Client: An aspartate sits among greasy side chains on the helical face of my target, a bAvd-like domain-containing protein from the Parcubacteria group. I have a 75-residue minibinder designed against that face.

Target: MVQLNFHNQMPLMPPPQSPVIIQKLVAIYKLWHDFLPHFSKTSRYTLGIKIDNLFIETTEFIFTASRLSRDQKLPFLQKASAKLDLLKFFMQIAWEIKSLDNKKYIILSEQLNEIGRMLGGWQKQFLK

Starting binder: SDELEAKLEAIIAKASKDIESYQKQIDEIEARQKAAGSSDGAEDKELYKLMVELAKVHKDLRVDVYKEVQADKAQ

Modelled complex:
Amino acid sequence: MVQLNFHNQMPLMPPPQSPVIIQKLVAIYKLWHDFLPHFSKTSRYTLGIKIDNLFIETTEFIFTASRLSRDQKLPFLQKASAKLDLLKFFMQIAWEIKSLDNKKYIILSEQLNEIGRMLGGWQKQFLK
Amino acid sequence: SDELEAKLEAIIAKASKDIESYQKQIDEIEARQKAAGSSDGAEDKELYKLMVELAKVHKDLRVDVYKEVQADKAQ
């Protein structure tokens, strides 16, 4: 039986494109940059730097995957997903220790979850 | 601490090098587009522009942290 995916998008071939994912990550990163000054100085230099590095690493792995041939992309997409999961975890920690209030946390986490769904969709093209 | 300061200097230097590298790729793509009268490479150019934007924001954050660390030492 042929499965039709007519209500969401074109046939399976057009996954979320890397420019769209990177564009969204850069936008989220800029928003987070506006929130970081509200961290205590101690948290900013420890947790804040950790979160900042994870944004950069996630985006760099996605960029690397975009540059590689089809058969080389999956390991870097998997690394990006792992870094994104850590980013979400440390973002939650920042909320739990009150470095982010509820509103700031919800805004960031919802957008990171969307990135996760897009990245997952992209990876599906390489999982057989 | 002095070790944090050194780490920040290295991060800032790397970001500056990355910006330069990505901008060089953008310039090369633009030169090829002009010579060929085409839009070939437009998606790649947009990706490099996004990476420049990312690296600039990252650099600015670390420069701000670096200045705070230096100001604390001066007290």

Consultant: That aspartate is the target's Asp52, and the binder's second helix runs across it, supplying most of the interface. Every structure and binding effect I describe is a computed prediction, not a measurement.

Client: Does the binder mutation H58Q help or hurt?

Consultant: It hurts badly in the prediction. The binder's His58 hydrogen-bonds to the target's Tyr29 and Asp52 and rests against Tyr29 and Ile56. With glutamine, no reliable bound arrangement emerges. Perhaps a neutral amide is a poor partner for Asp52 and covers the neighboring hydrophobic surface less well.

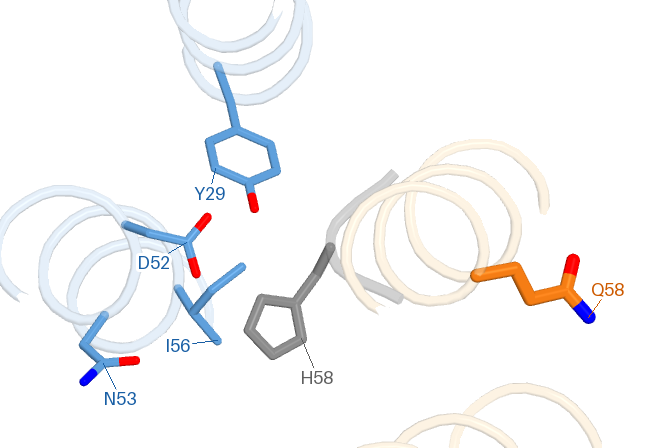
H58Q overlaid on the earlier pose near Tyr29, Asp52, Asn53 and Ile56, with the old side chain gray, the new one orange and target residues blue. Dashes in these pictures mark polar contacts in a single prediction; the text counts only contacts that most of the models share.

Client: How does binding shift, if at all, with L50F?

Consultant: Predicted binding shifts downward. Leu50 nestles against the target's Pro19, Ile22 and Gln23. Phenylalanine loses Pro19, and although the binder's Leu47 picks up Ile22, its distant Leu4 leaves the target's Tyr45. The rigid ring may fit this patch awkwardly.

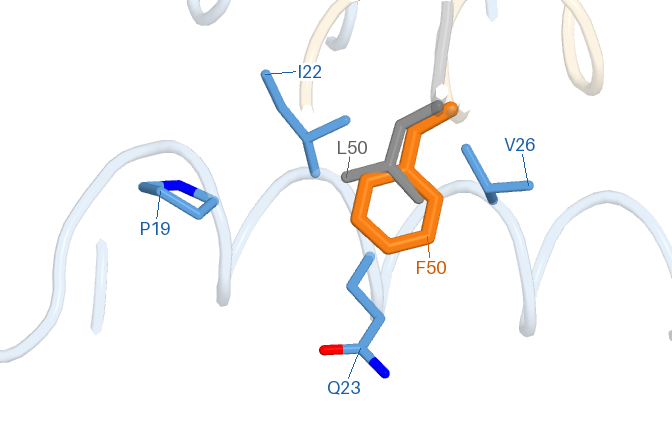
L50F beside the target's Pro19, Ile22, Gln23 and Val26.

Client: Does Y48I cost us anything?

Consultant: No, predicted binding holds about level. Isoleucine touches the target's Phe63 just as Tyr48 does, and the binder's Gln25 gains a hydrogen bond to the target's Arg67. A ring seems optional here, but the starting design remains the running best.

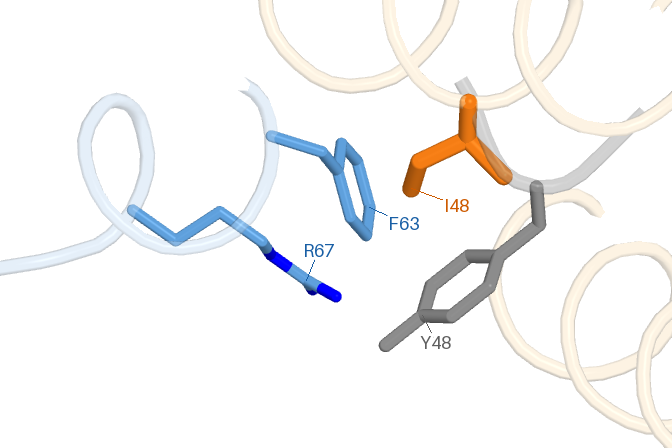
Y48I with the target's Phe63 and Arg67.

Client: Does E43Y help or hurt?

Consultant: It is predicted to hurt greatly. Glu43 lies against the target's Pro19, whereas the tyrosine candidate has no dependable placement on the target. That modest contact doesn't explain so large a drop.

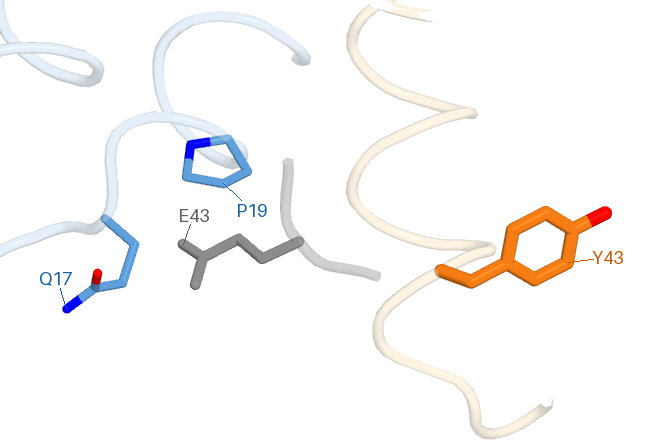
E43Y overlaid on the earlier pose near the target's Gln17 and Pro19.

Client: Which way does binding move with D72T?

Consultant: Hardly at all, as modelled. Asp72 forms a salt bridge with the target's Lys41, while threonine finds no lasting partner. The binder's Leu61 gains the target's Ile49, and some packing elsewhere lapses. This bridge near the binder's end looks dispensable.

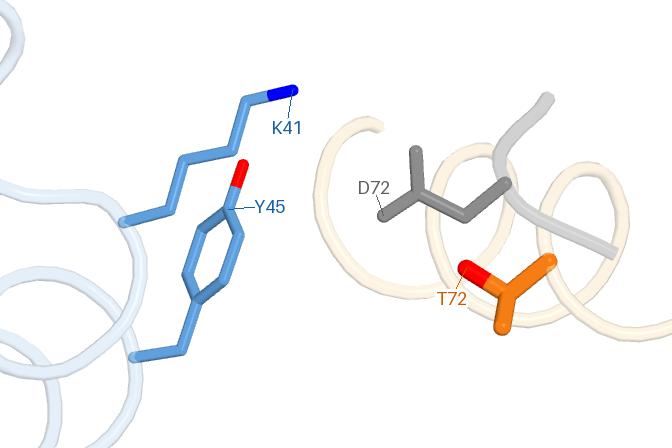
D72T near the target's Lys41 and Tyr45.

Client: Is there a price for R62Y?

Consultant: No, it gains predicted binding and becomes the running best. Arg62 lies against the target's Ile49 and Asp52, with a salt bridge to Asp52 and a hydrogen bond to Asn53. Tyrosine gives up the bridge and the Asn53 bond, but keeps the packing and hydrogen-bonds to Asp52. Its ring plausibly covers Ile49 better while its hydroxyl satisfies the carboxylate.

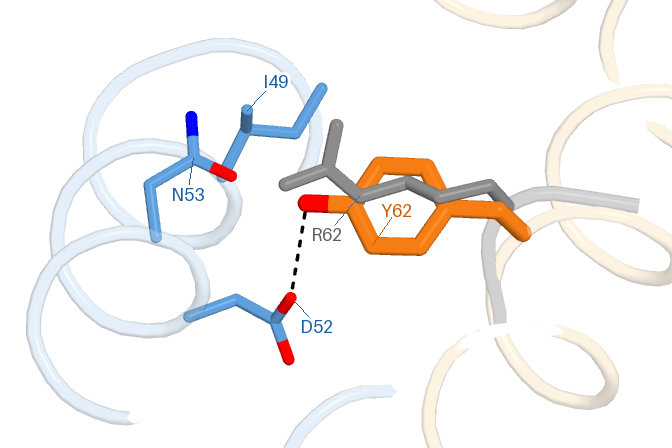
R62Y with the target's Ile49, Asp52 and Asn53.

Client: With Tyr62 carried forward, does D72Y help or hurt?

Consultant: It hurts predicted binding. The bridge to the target's Lys41 goes, and the ring makes no steady contact in return. The binder's Tyr62 gains a hydrogen bond to the target's Asn53, but Leu4 and Val69 both lose the target's Tyr45. Since threonine drops the bridge harmlessly, bulk disturbing this end is the likelier cause.

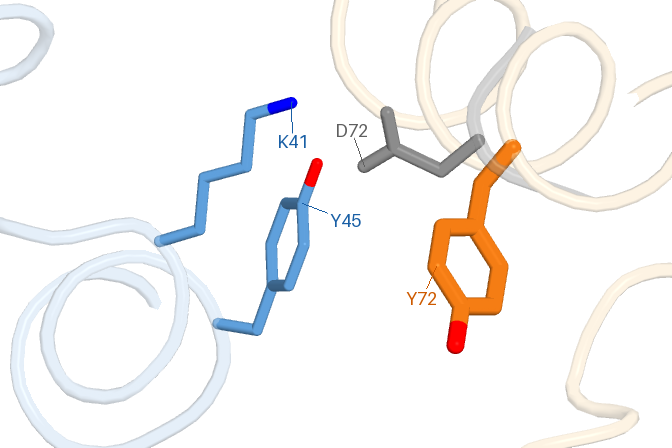
D72Y near the target's Lys41 and Tyr45.

Client: How does L50M shift binding?

Consultant: It stays about where it is in the prediction. In the running best, Leu50 touches the target's Ile22 and Gln23, and methionine keeps these and reaches Pro19 too. A flexible chain seems to fit where phenylalanine's ring struggles, but with no clear gain, leucine stays.

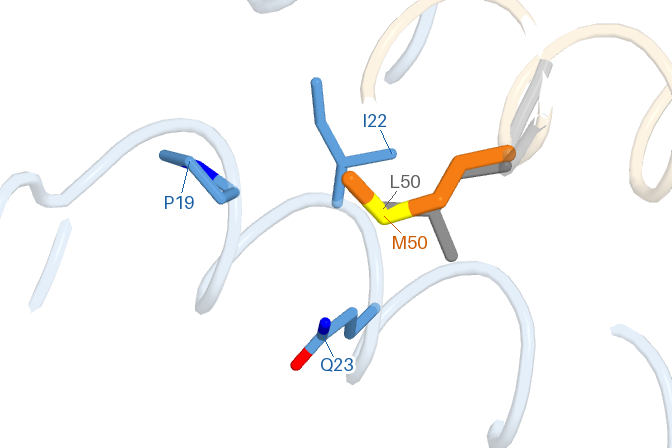
L50M beside the target's Pro19, Ile22 and Gln23.

Client: Do we lose anything with E53Q?

Consultant: Yes, predicted binding falls. Glu53 lies along the target's Val26 and Lys30 and forms a salt bridge with the lysine. Glutamine keeps that packing but offers only a hydrogen bond. The shapes are so similar that the negative charge is probably what matters.

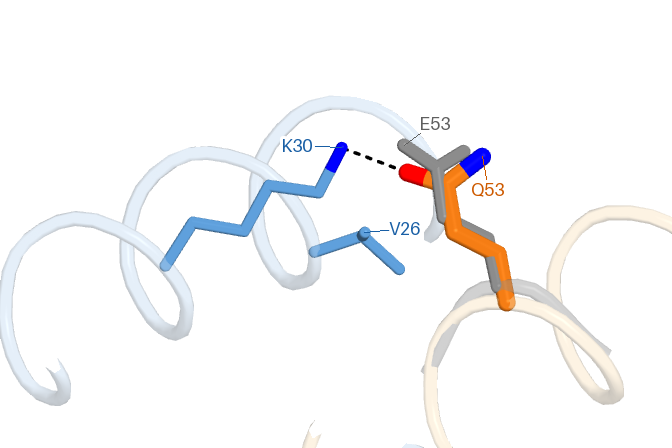
E53Q with the target's Val26 and Lys30.

Client: Does Y62E help or hurt?

Consultant: It hurts severely, by prediction. Tyr62 covers the target's Ile49 and hydrogen-bonds to Asp52, but with glutamate no convincing complex forms. Arginine and tyrosine can each donate a hydrogen bond to that aspartate, whereas another carboxylate would likely repel it.

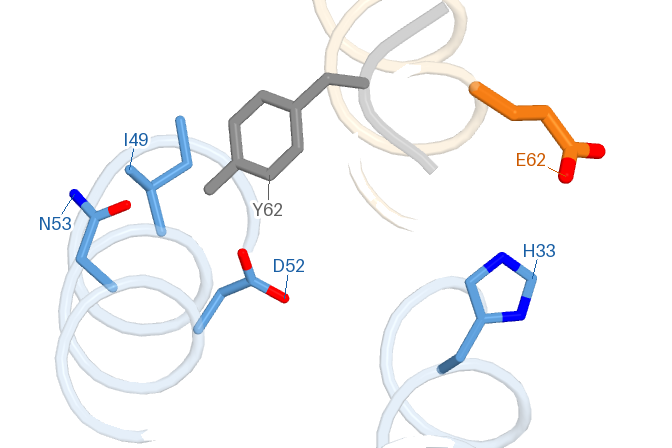
Y62E overlaid on the earlier pose near the target's His33, Ile49, Asp52 and Asn53.

Client: What happens to binding with E68Y?

Consultant: It is expected to weaken. Glu68 forms a salt bridge with the target's Arg44, and both touches and hydrogen-bonds to Tyr45. Tyrosine merely grazes Lys41 and Tyr45. The binder's Leu4 and Val69 also lose Tyr45, and Glu53 loses the target's Val26. Lost charge and added bulk could both contribute.

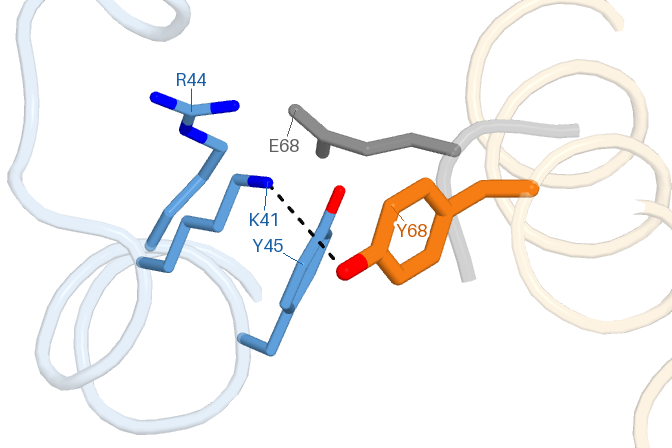
E68Y among the target's Lys41, Arg44 and Tyr45.

Client: Does E68D cost us anything?

Consultant: No, modelled binding roughly holds, and Glu68 stays. The shorter aspartate gives up the contacts with the target's Tyr45 but preserves the bridge to Arg44. Set beside the tyrosine candidate, that suggests the charge pair is this position's main contribution.

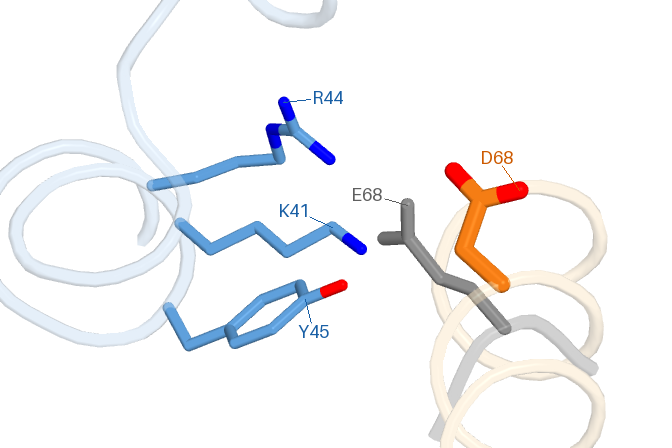
E68D among the target's Lys41, Arg44 and Tyr45.

Client: Does H58R help or hurt?

Consultant: It helps greatly in the prediction and becomes the running best. Arginine keeps histidine's packing against the target's Tyr29 and Ile56, and replaces the hydrogen bonds to Tyr29 and Asp52 with a salt bridge to Asp52 and a hydrogen bond to Asn53. The binder's Tyr62 gives up its own bond to Asp52, while Lys7 gains the target's Ile49. A long side chain with a positive tip seems to serve both the greasy surface and the acid, which neutral glutamine cannot do as well.

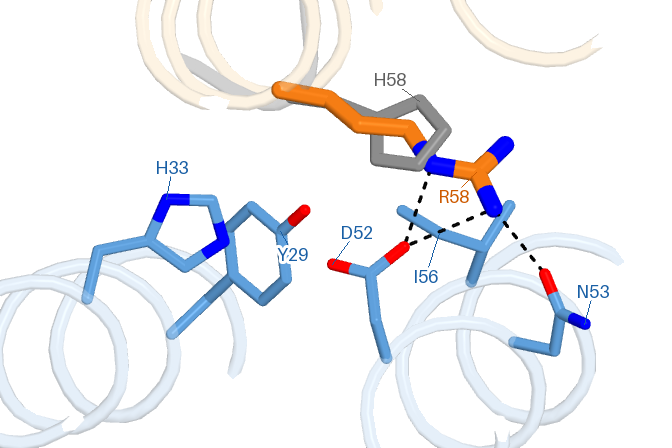
H58R with the target's Tyr29, His33, Asp52, Asn53 and Ile56.

Client: Keeping Arg58 and Tyr62, how does binding shift with L8E?

Consultant: Sharply downward, as computed. Leu8, on the first helix, only brushes the target's Ile49, yet the glutamate candidate has no trustworthy bound position. So faint a contact can't account for that. Leucine may help hold the binder's helices together, a job a charged side chain would do poorly.

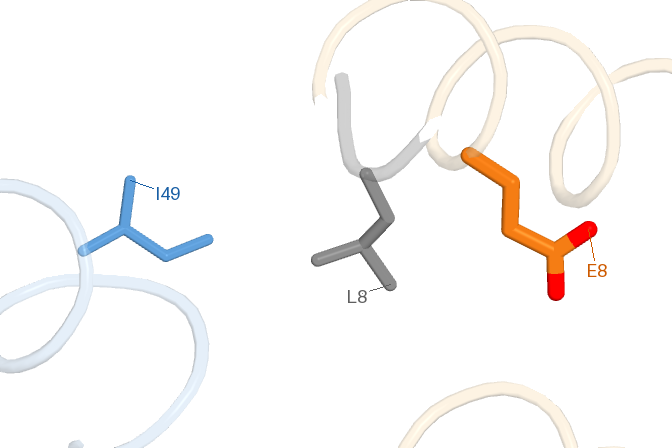
L8E overlaid on the earlier pose near the target's Ile49.

Client: Is any binding lost with L4I?

Consultant: Predicted binding is about unchanged, so Leu4 stays. Isoleucine meets the target's Tyr45 as leucine does, though the binder's Lys7 slips off the target's Ile49. Either branched hydrophobic side chain appears adequate against that ring.

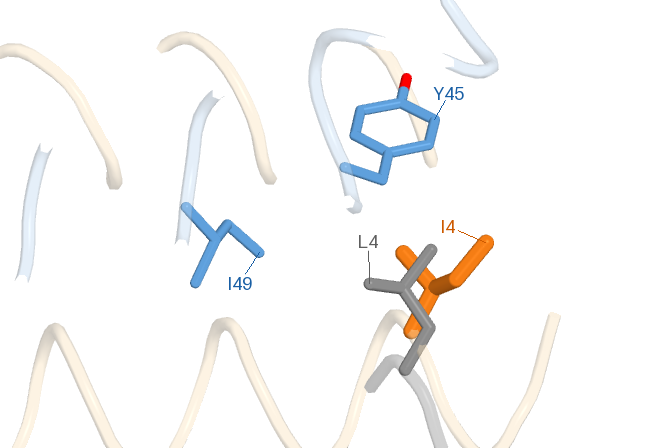
L4I near the target's Tyr45 and Ile49.

Client: Does L47A help or hurt?

Consultant: Neither, in the prediction. Leu47 spans the target's Pro19 and Phe63, while alanine keeps only Phe63. Its reach to the proline apparently adds little, and the running best stands.

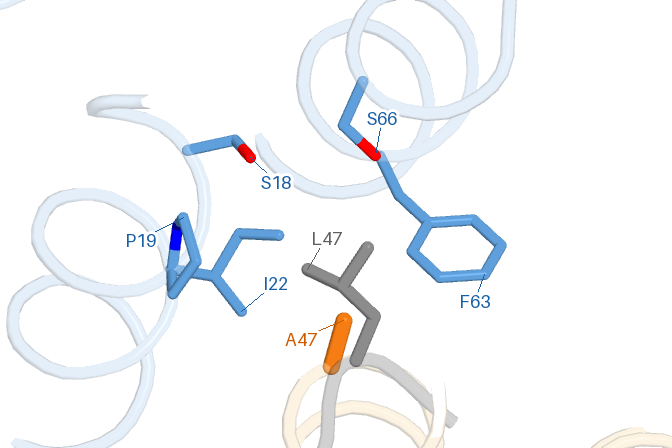
L47A near the target's Ser18, Pro19, Ile22, Phe63 and Ser66.

Client: Which design comes out best overall?

Consultant: The one carrying R62Y and H58R. It is predicted to bind far better than the start, with a confidently modelled interface.

Final binder: SDELEAKLEAIIAKASKDIESYQKQIDEIEARQKAAGSSDGAEDKELYKLMVELAKVRKDLYVDVYKEVQADKAQ

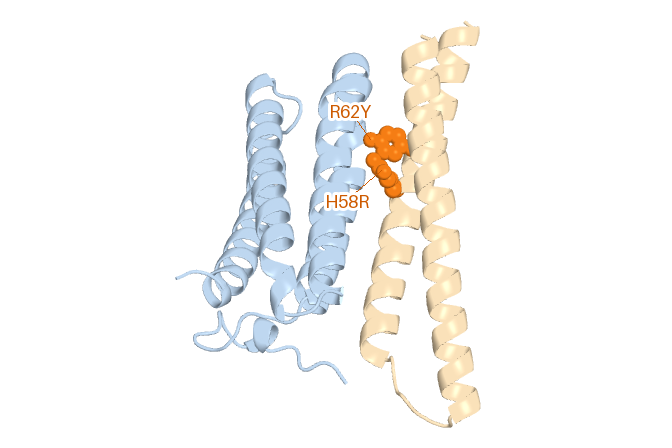
The final complex, with the target pale blue, the binder pale orange and the side chains that differ from the start as orange spheres.

Client: So what does this target want from a binder?

Consultant: Above all, the predictions favor pairing the target's Asp52 while covering its hydrophobic neighbors: arginine at binder position 58, against Tyr29 and Ile56, and tyrosine at 62, over Ile49. They also favor acids at 53 and 68, facing the target's Lys30 and Arg44, and leucine or methionine at 50. The binder's Met51, Leu54, Val57, Leu61 and Val65 form a hydrophobic stripe along the interface, though no candidate tests them.

Positions 4, 47, 48 and 72 tolerate the similar or smaller side chains tried. The predictions argue against glutamine at 53 or 58, glutamate at 8 or 62, and the bulky rings tried at 43, 50, 68 and 72.